Substitutions in a nanobody designed against AggB

The target is protein AggB from Escherichia coli: AEITLISHKTLGSQLRDGMKLATGRIACREPHDGFHIWINASQNGKVGHYIVQNNRETKHELKVKIGGGGWSSSLIEGQRGVYRQGEEKQAIFDIMSDGNQYSAPGEYIFSVSGECLISRG

The starting nanobody, numbered sequentially along its chain, is: QLQLVESGGGLVQPGGSLRLSCEASGSIISFYQMAWYRQAPGKQRELVAWISIRGTTKYADSVKGRFTISRDNAKNTVYLQMNSLRPEDTAIYYCAAAEVTSDYGEPHWGKGTPVTVSS

A model of the two together, with the target as the first chain:
Amino acid sequence: AEITLISHKTLGSQLRDGMKLATGRIACREPHDGFHIWINASQNGKVGHYIVQNNRETKHELKVKIGGGGWSSSLIEGQRGVYRQGEEKQAIFDIMSDGNQYSAPGEYIFSVSGECLISRG
Amino acid sequence: QLQLVESGGGLVQPGGSLRLSCEASGSIISFYQMAWYRQAPGKQRELVAWISIRGTTKYADSVKGRFTISRDNAKNTVYLQMNSLRPEDTAIYYCAAAEVTSDYGEPHWGKGTPVTVSS
Repeated sequence: AEITLISHKTLGSQLRDGMKLATGRIACREPHDGFHIWINASQNGKVGHYIVQNNRETKHELKVKIGGGGWSSSLIEGQRGVYRQGEEKQAIFDIMSDGNQYSAPGEYIFSVSGECLISRG
Repeated sequence: QLQLVESGGGLVQPGGSLRLSCEASGSIISFYQMAWYRQAPGKQRELVAWISIRGTTKYADSVKGRFTISRDNAKNTVYLQMNSLRPEDTAIYYCAAAEVTSDYGEPHWGKGTPVTVSS
């Protein structure tokens, strides 16, 4: 799978629940019937919700959720991340603020991984 | 609401086979990803097998080649065929379902069916 992520420049301010922090794309070249994505960070209660630390000052944390419309809780690999049914060559996802919060100034790196769910029958 | 009832567990000798069934009611499973999980005493629940609404499968490494998940949407049932059973397969096996069209919907879990593999 190929993943591309573009960050939005809204950090260092008051964030509202659901505000888009980054937009990403997962692309699959092989025949598939779904997409599975997750953030490489500590889960924050619910599936697809995470705590991401400031890259320079790890005491500063940002609560995020991954997915958006069309993404569902995953049952894959211990309920890691979110799943989207589909045969499209690519799928778009968002990383969003999980609740209202203040984001400390600095750099937050969203490490996203994913896989194409290959059709094998 | 969707309800899941597992059956088919029991006591079996190493090398033996069992077929677990998960019968669903209250909704049709055609729109659900389905999985089998297991939990051994003192361990965390772990994924055994997963199947998409179109039949794509994934397996834990420890069971690949020995276990097969399948679904029969007409019978509203998911199966786990377990072959070449080993003592480390001893656990309570749980059926799980999550609707693919439900944004962040909570999974449904069965009550589990125990499997014991011992000589």

All structures here are computer models, and every effect on binding is predicted from them rather than measured.

The first variant makes three substitutions in the nanobody's CDR3: A97F, T101S and P107T. The starting design has no reliable placement on AggB, so we cannot say what the old residues touch. Predicted affinity stays equally poor. The variant cannot be placed either, and the start remains the current lead.

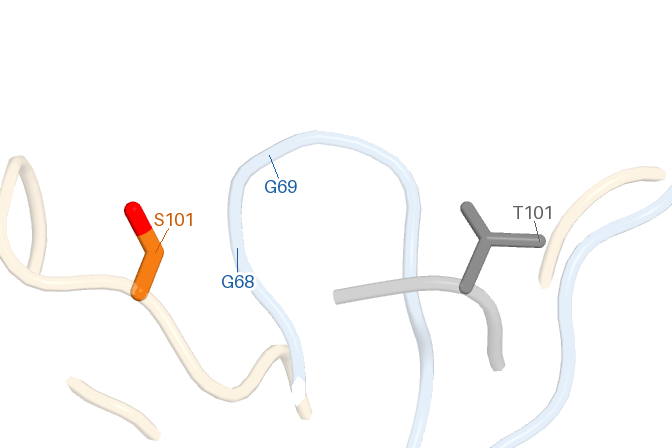
T101S near target G68 and G69, with the old side chain in gray, the new one in orange and target residues in blue. Throughout, dashed lines are the polar contacts of just the one model drawn; the text counts only contacts that most of the models share.

Next, W50R and G55R put arginines into CDR2, while D103Q removes a negative charge from CDR3, all at positions with no known partners. There is no predicted gain or loss. The extra positive charge comes with no credible binding mode, and the start is kept.

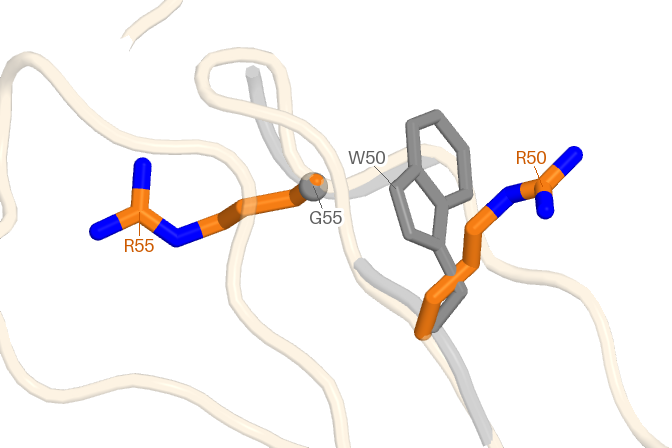
W50R and G55R, with no target residue near enough to be drawn.

T57I replaces a polar CDR2 side chain with a hydrophobic one, and D103E lengthens the CDR3 acid by a methylene. The original contacts are again undefined. By the score this variant is as weak as the start, and its position on the target remains uncertain.

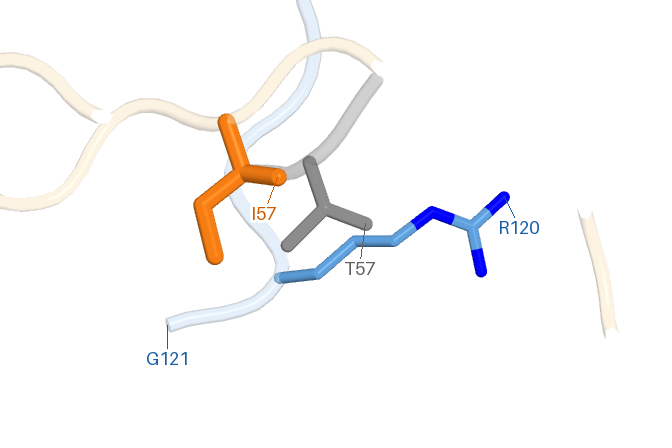
T57I with target R120 and G121.

W50I trades the CDR2 indole for a smaller, branched group, and G105Q gives a CDR3 glycine a side chain. Neither old residue has an assignable partner. The pair is expected to leave affinity where it is, and no trustworthy interface emerges.

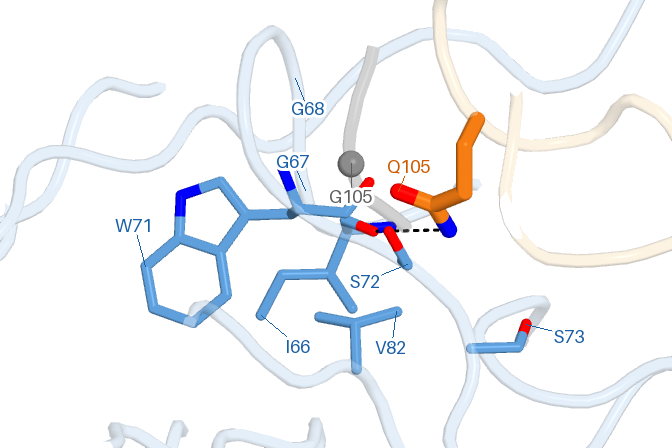
G105Q with target I66, G67, G68, W71, S72, S73 and V82.

Q33V in CDR1 and D103M in CDR3 turn two polar residues, their contacts unknown, into hydrophobic ones. This is predicted to be neither helpful nor harmful. The nanobody still has no settled site, so the start stays.

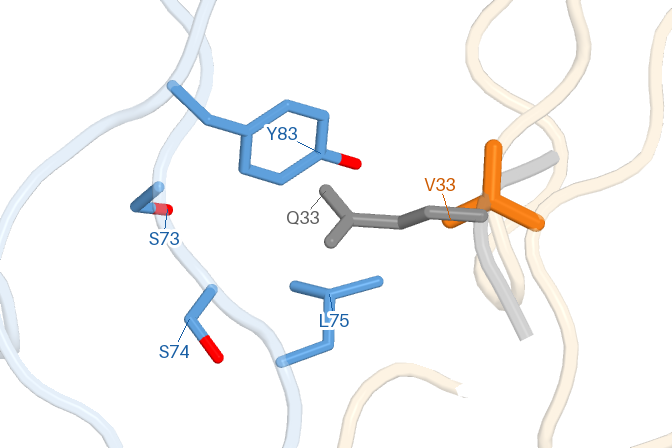
Q33V with target S73, S74, L75 and Y83.

I53N makes a CDR2 position polar, while A97I and Y104V put branched aliphatic groups into CDR3, again without reliable contacts to compare. Predicted affinity is just as poor, and nothing is carried forward. Such ties say little about individual residues, since a design without a defined interface has little to lose.

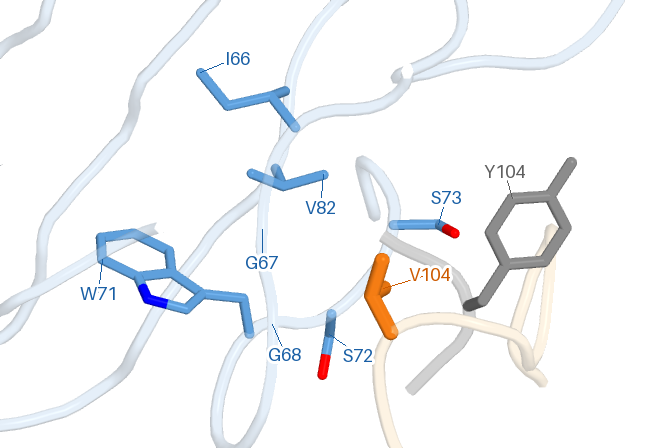
Y104V with target I66, G67, G68, W71, S72, S73 and V82.

S52G and I53S in CDR2, with E99D in CDR3, shrink three residues whose partners in the start are likewise unknown. The result is a large predicted gain, and this variant becomes the current lead. The nanobody now has a defined position: its S53 hydrogen bonds to target Q85, while G52 grazes target Y83 and D99 grazes target S72. Less bulk at 52 and a polar group at 53 may let CDR2 settle against the strand carrying Y83 and Q85. No substitution can be credited alone, however, and a polar residue at 53 was not enough in the preceding variant.

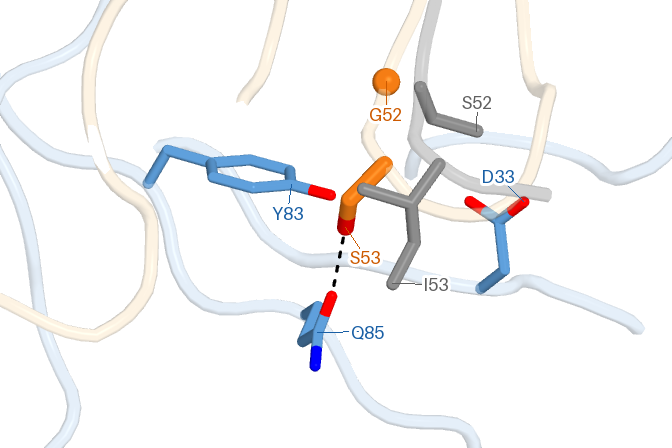
I53S and S52G with target D33, Y83 and Q85.

On this background, S102T and D103E each add a carbon to CDR3. The old S102 lightly contacts target W71 and S72, and D103 skims the target loop from G68 to W71. Predicted affinity is essentially unchanged, so the current lead stands. T102 now also brushes target S73, and E103 lies against target G68 and hydrogen bonds to the G69 backbone. Elsewhere, nanobody L47 gains packing and a hydrogen bond with target E77, and T56 bonds to the backbone of target L117. But nanobody Q33 loses its packing against target Y83, and Y37 lets go of target G78, so gains and losses may cancel.

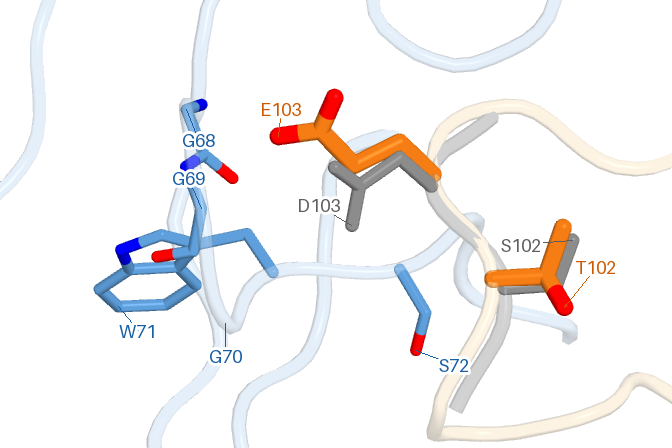
D103E and S102T with target G68, G69, G70, W71 and S72.

S102T is then paired with F31L in CDR1. F31 has no consistent contact with AggB, and S102 only brushes target W71 and S72. The pair is expected to enhance affinity, and both substitutions enter the current lead. L31 has no consistent partner either, T102 keeps the same glancing contacts, and nanobody Q33 loses packing against target S74 and L75. The contacts do not explain this gain.

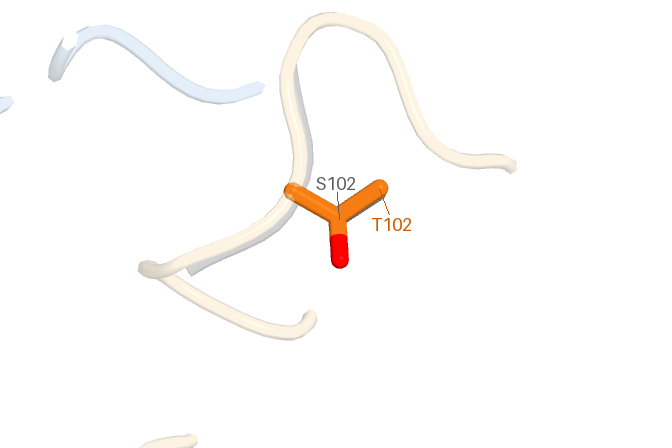
S102T, with no target residue near enough to be drawn.

G55R, T56R and D99G come next. G55 just reaches target D33, and D99 just reaches target S72. T56 hydrogen bonds to target D33 through both backbone and side chain, and rests against target L117. Predicted affinity decreases sharply, and the current lead is kept. The complex is no longer well defined. Arginine might seem a good partner for an aspartate, but it probably cannot reproduce threonine's short-range hydrogen bonding, and glycine at 99 may also loosen CDR3.

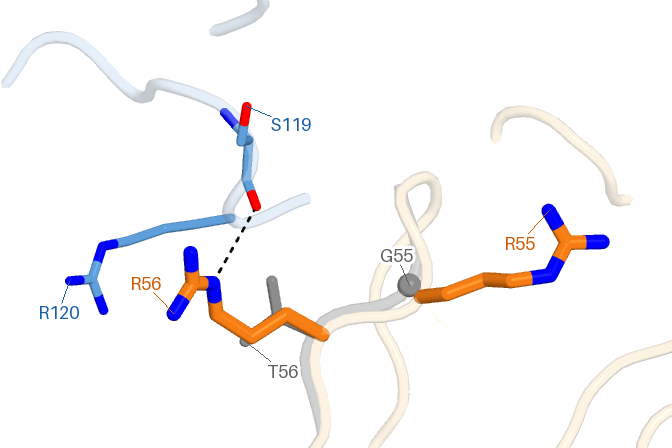
T56R and G55R with target S119 and R120.

G52Y and T56Y place two aromatic rings in CDR2, where G52 lies at the edge of target Y83 and T56 engages target D33 and L117. This variant is far inferior by the score and is set aside. With no dependable placement, its new contacts cannot be read. Crowding at 52 or loss of the threonine's hydrogen bonding could each account for the result.

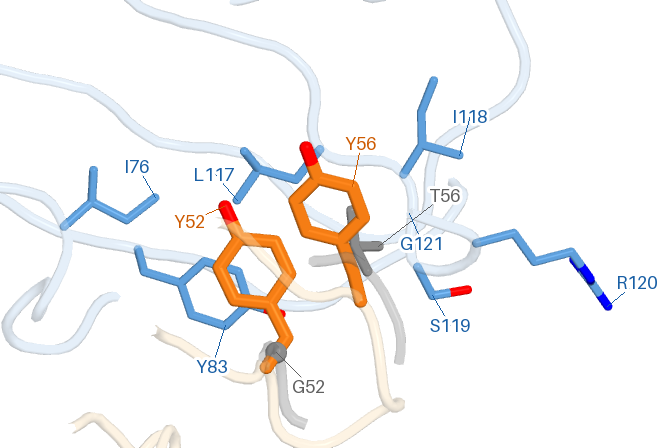
T56Y and G52Y with target I76, Y83 and L117 through G121.

Q33E, S53N and A98R alter all three CDRs. Q33 hydrogen bonds to the target backbone at S73 and L75 and leans on target Y83; S53 bonds to target Y83 and Q85; A98 sits against target L75. Together the substitutions are predicted to be very harmful, and the current lead stays. The nanobody loses its defined position. Glutamate lacks glutamine's ability to donate hydrogen bonds to backbone carbonyls, and arginine is a bulky, charged neighbour for a leucine. Either could be responsible, although the three effects are not separated here.

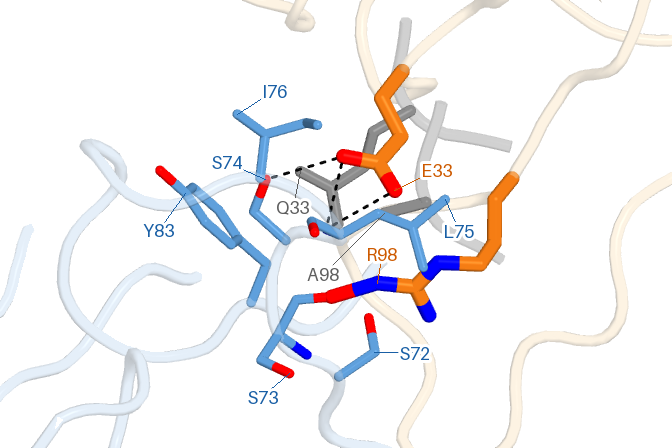
Q33E and A98R with target S72 through I76 and Y83.

R54Y replaces an arginine lying against target D33, and P107Q replaces a proline lying against target L75. A large predicted loss follows, and neither is kept. No reliable complex remains to inspect. Glutamine would give up proline's nonpolar contact and backbone restraint, while tyrosine would remove a positive charge beside an acid, and both changes may matter.

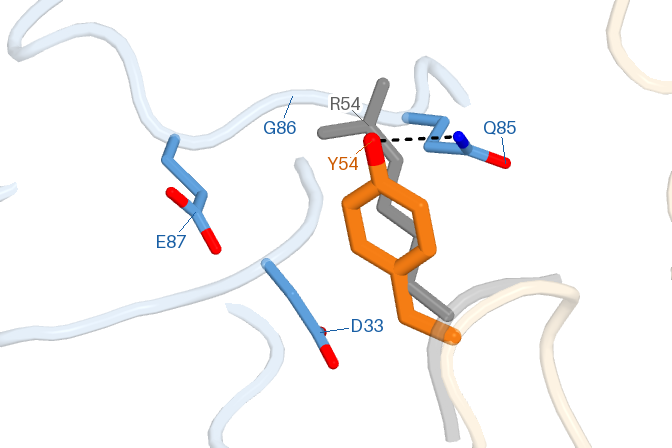
R54Y with target D33, Q85, G86 and E87.

A96W and D103Y bring aromatic side chains into CDR3. A96 contacts target L75, while D103 only skims target G68 through W71. The pair is expected to reduce affinity greatly, leaving the current lead in place. The binding mode becomes uncertain. Tryptophan probably overfills the space that a methyl group occupies beside L75, though the tyrosine may contribute too.

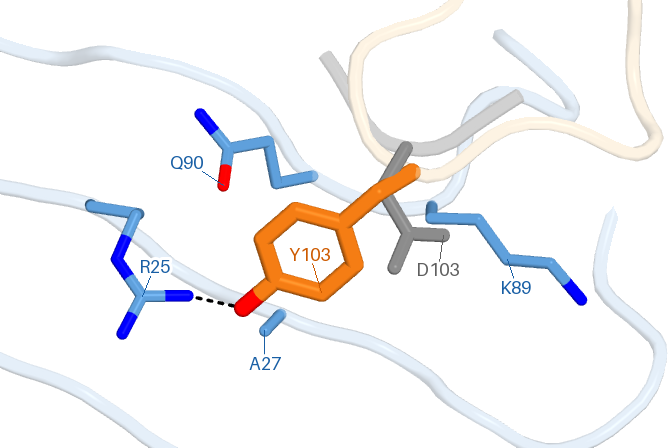
D103Y with target R25, A27, K89 and Q90.

S53N and D103E now appear together. S53 hydrogen bonds to target Y83 and Q85, and D103 has its light contacts with target G68 through W71. Predicted affinity increases, making this the current lead. N53 retains the bonds to Y83 and Q85, E103 hydrogen bonds to the backbone of target G69, and nanobody R54 gains a salt bridge with target E87. The longer acid plausibly reaches the glycine-rich loop more easily, yet it formed the same bond earlier without a net gain. The benefit may therefore depend on N53 or on the combination. This also suggests that S53N was not the main problem when it accompanied Q33E and A98R.

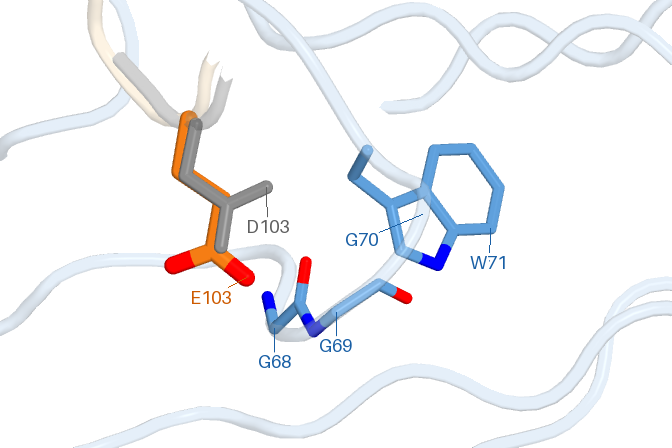
D103E with target G68, G69, G70 and W71.

W50L and G55K both alter CDR2. W50 spreads across target L75, I76, Y83 and L117, whereas G55 has only marginal contact with target D33. The predicted loss is large, and the current lead is retained. The variant has no convincing placement. Leucine is probably too small to cover the indole's hydrophobic patch, and lysine may be hard to accommodate in place of a loop glycine.

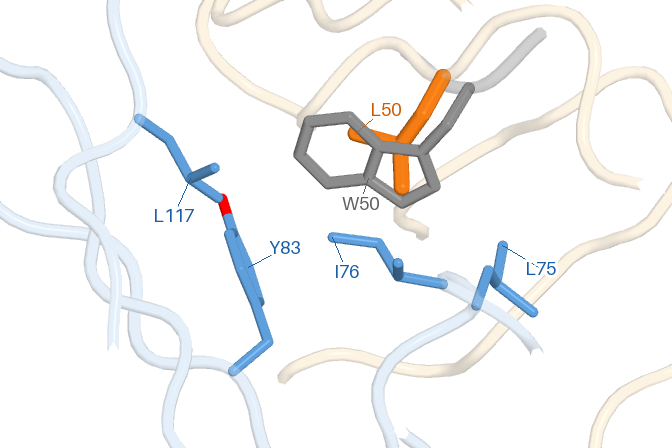
W50L with target L75, I76, Y83 and L117.

W50M changes that same tryptophan, and N53T replaces the asparagine bonded to target Y83 and Q85. Predicted affinity falls steeply, so neither is adopted. Once more the model gives no dependable contacts. Flexible methionine may be a poor substitute for a broad, rigid ring, and branched threonine may misplace the hydrogen bonds that serine and asparagine both make. W50 is never changed alone, so its importance remains an inference.

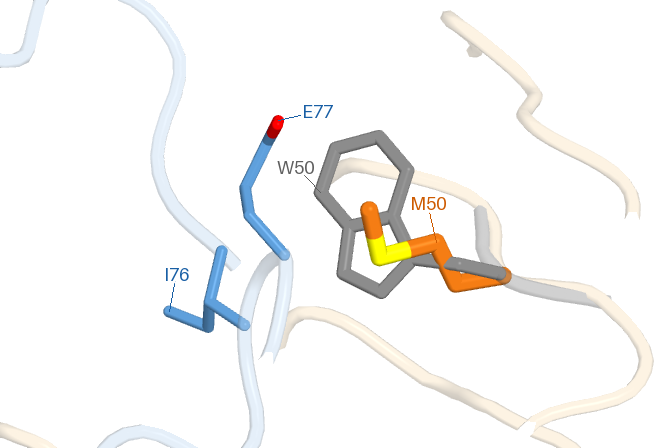
W50M with target I76 and E77.

The best design overall carries F31L, S52G, I53N, E99D, S102T and D103E relative to the start. Its predicted binding is far better than the start's, although its interface is modelled with only moderate confidence.

Its sequence is: QLQLVESGGGLVQPGGSLRLSCEASGSIISLYQMAWYRQAPGKQRELVAWIGNRGTTKYADSVKGRFTISRDNAKNTVYLQMNSLRPEDTAIYYCAAADVTTEYGEPHWGKGTPVTVSS

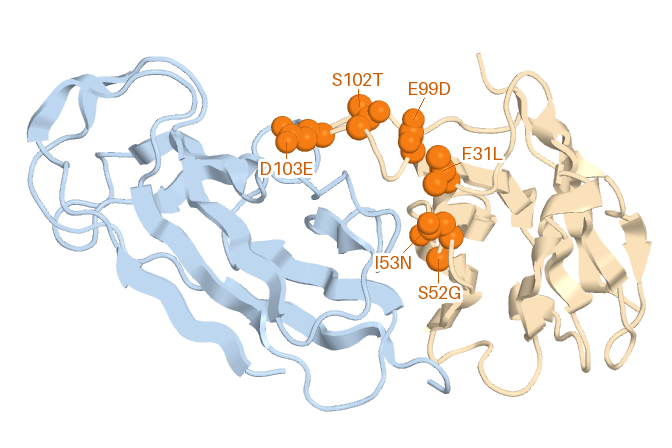
The whole final complex, with AggB in pale blue, the nanobody in pale orange and the side chains that differ from the start as orange spheres.

The predictions favor a binder that covers AggB's L75, I76, Y83 and L117 with closely fitting nonpolar groups. Nanobody W50 spans that patch, the compact A35, A96, A98 and P107 surround target L75, L47 meets target I76, and V100 meets target Y83. Polar groups then engage the target's backbone: nanobody Q33 bonds to S73 and L75, framework Y37 to L75, G78 and Q79, and E103 to G69. Nanobody Y104 bonds to the backbone of target I66 while resting against H49, K65 and I66, and the backbone of G105 bonds to target S73. Several of these roles rest on the modelled structure alone.

In CDR2, the predictions favor glycine at 52 and 55, asparagine or serine at 53 for target Y83 and Q85, and threonine at 56 for target D33. Basic residues at 54 and 58 pair with target E87 and E115, respectively. The changes to avoid, judging from variants that each combine substitutions, are bulk at nanobody positions 52, 55, 56, 96 and 98, an acid at 33, a smaller side chain at 50, and the joint loss of R54 and P107.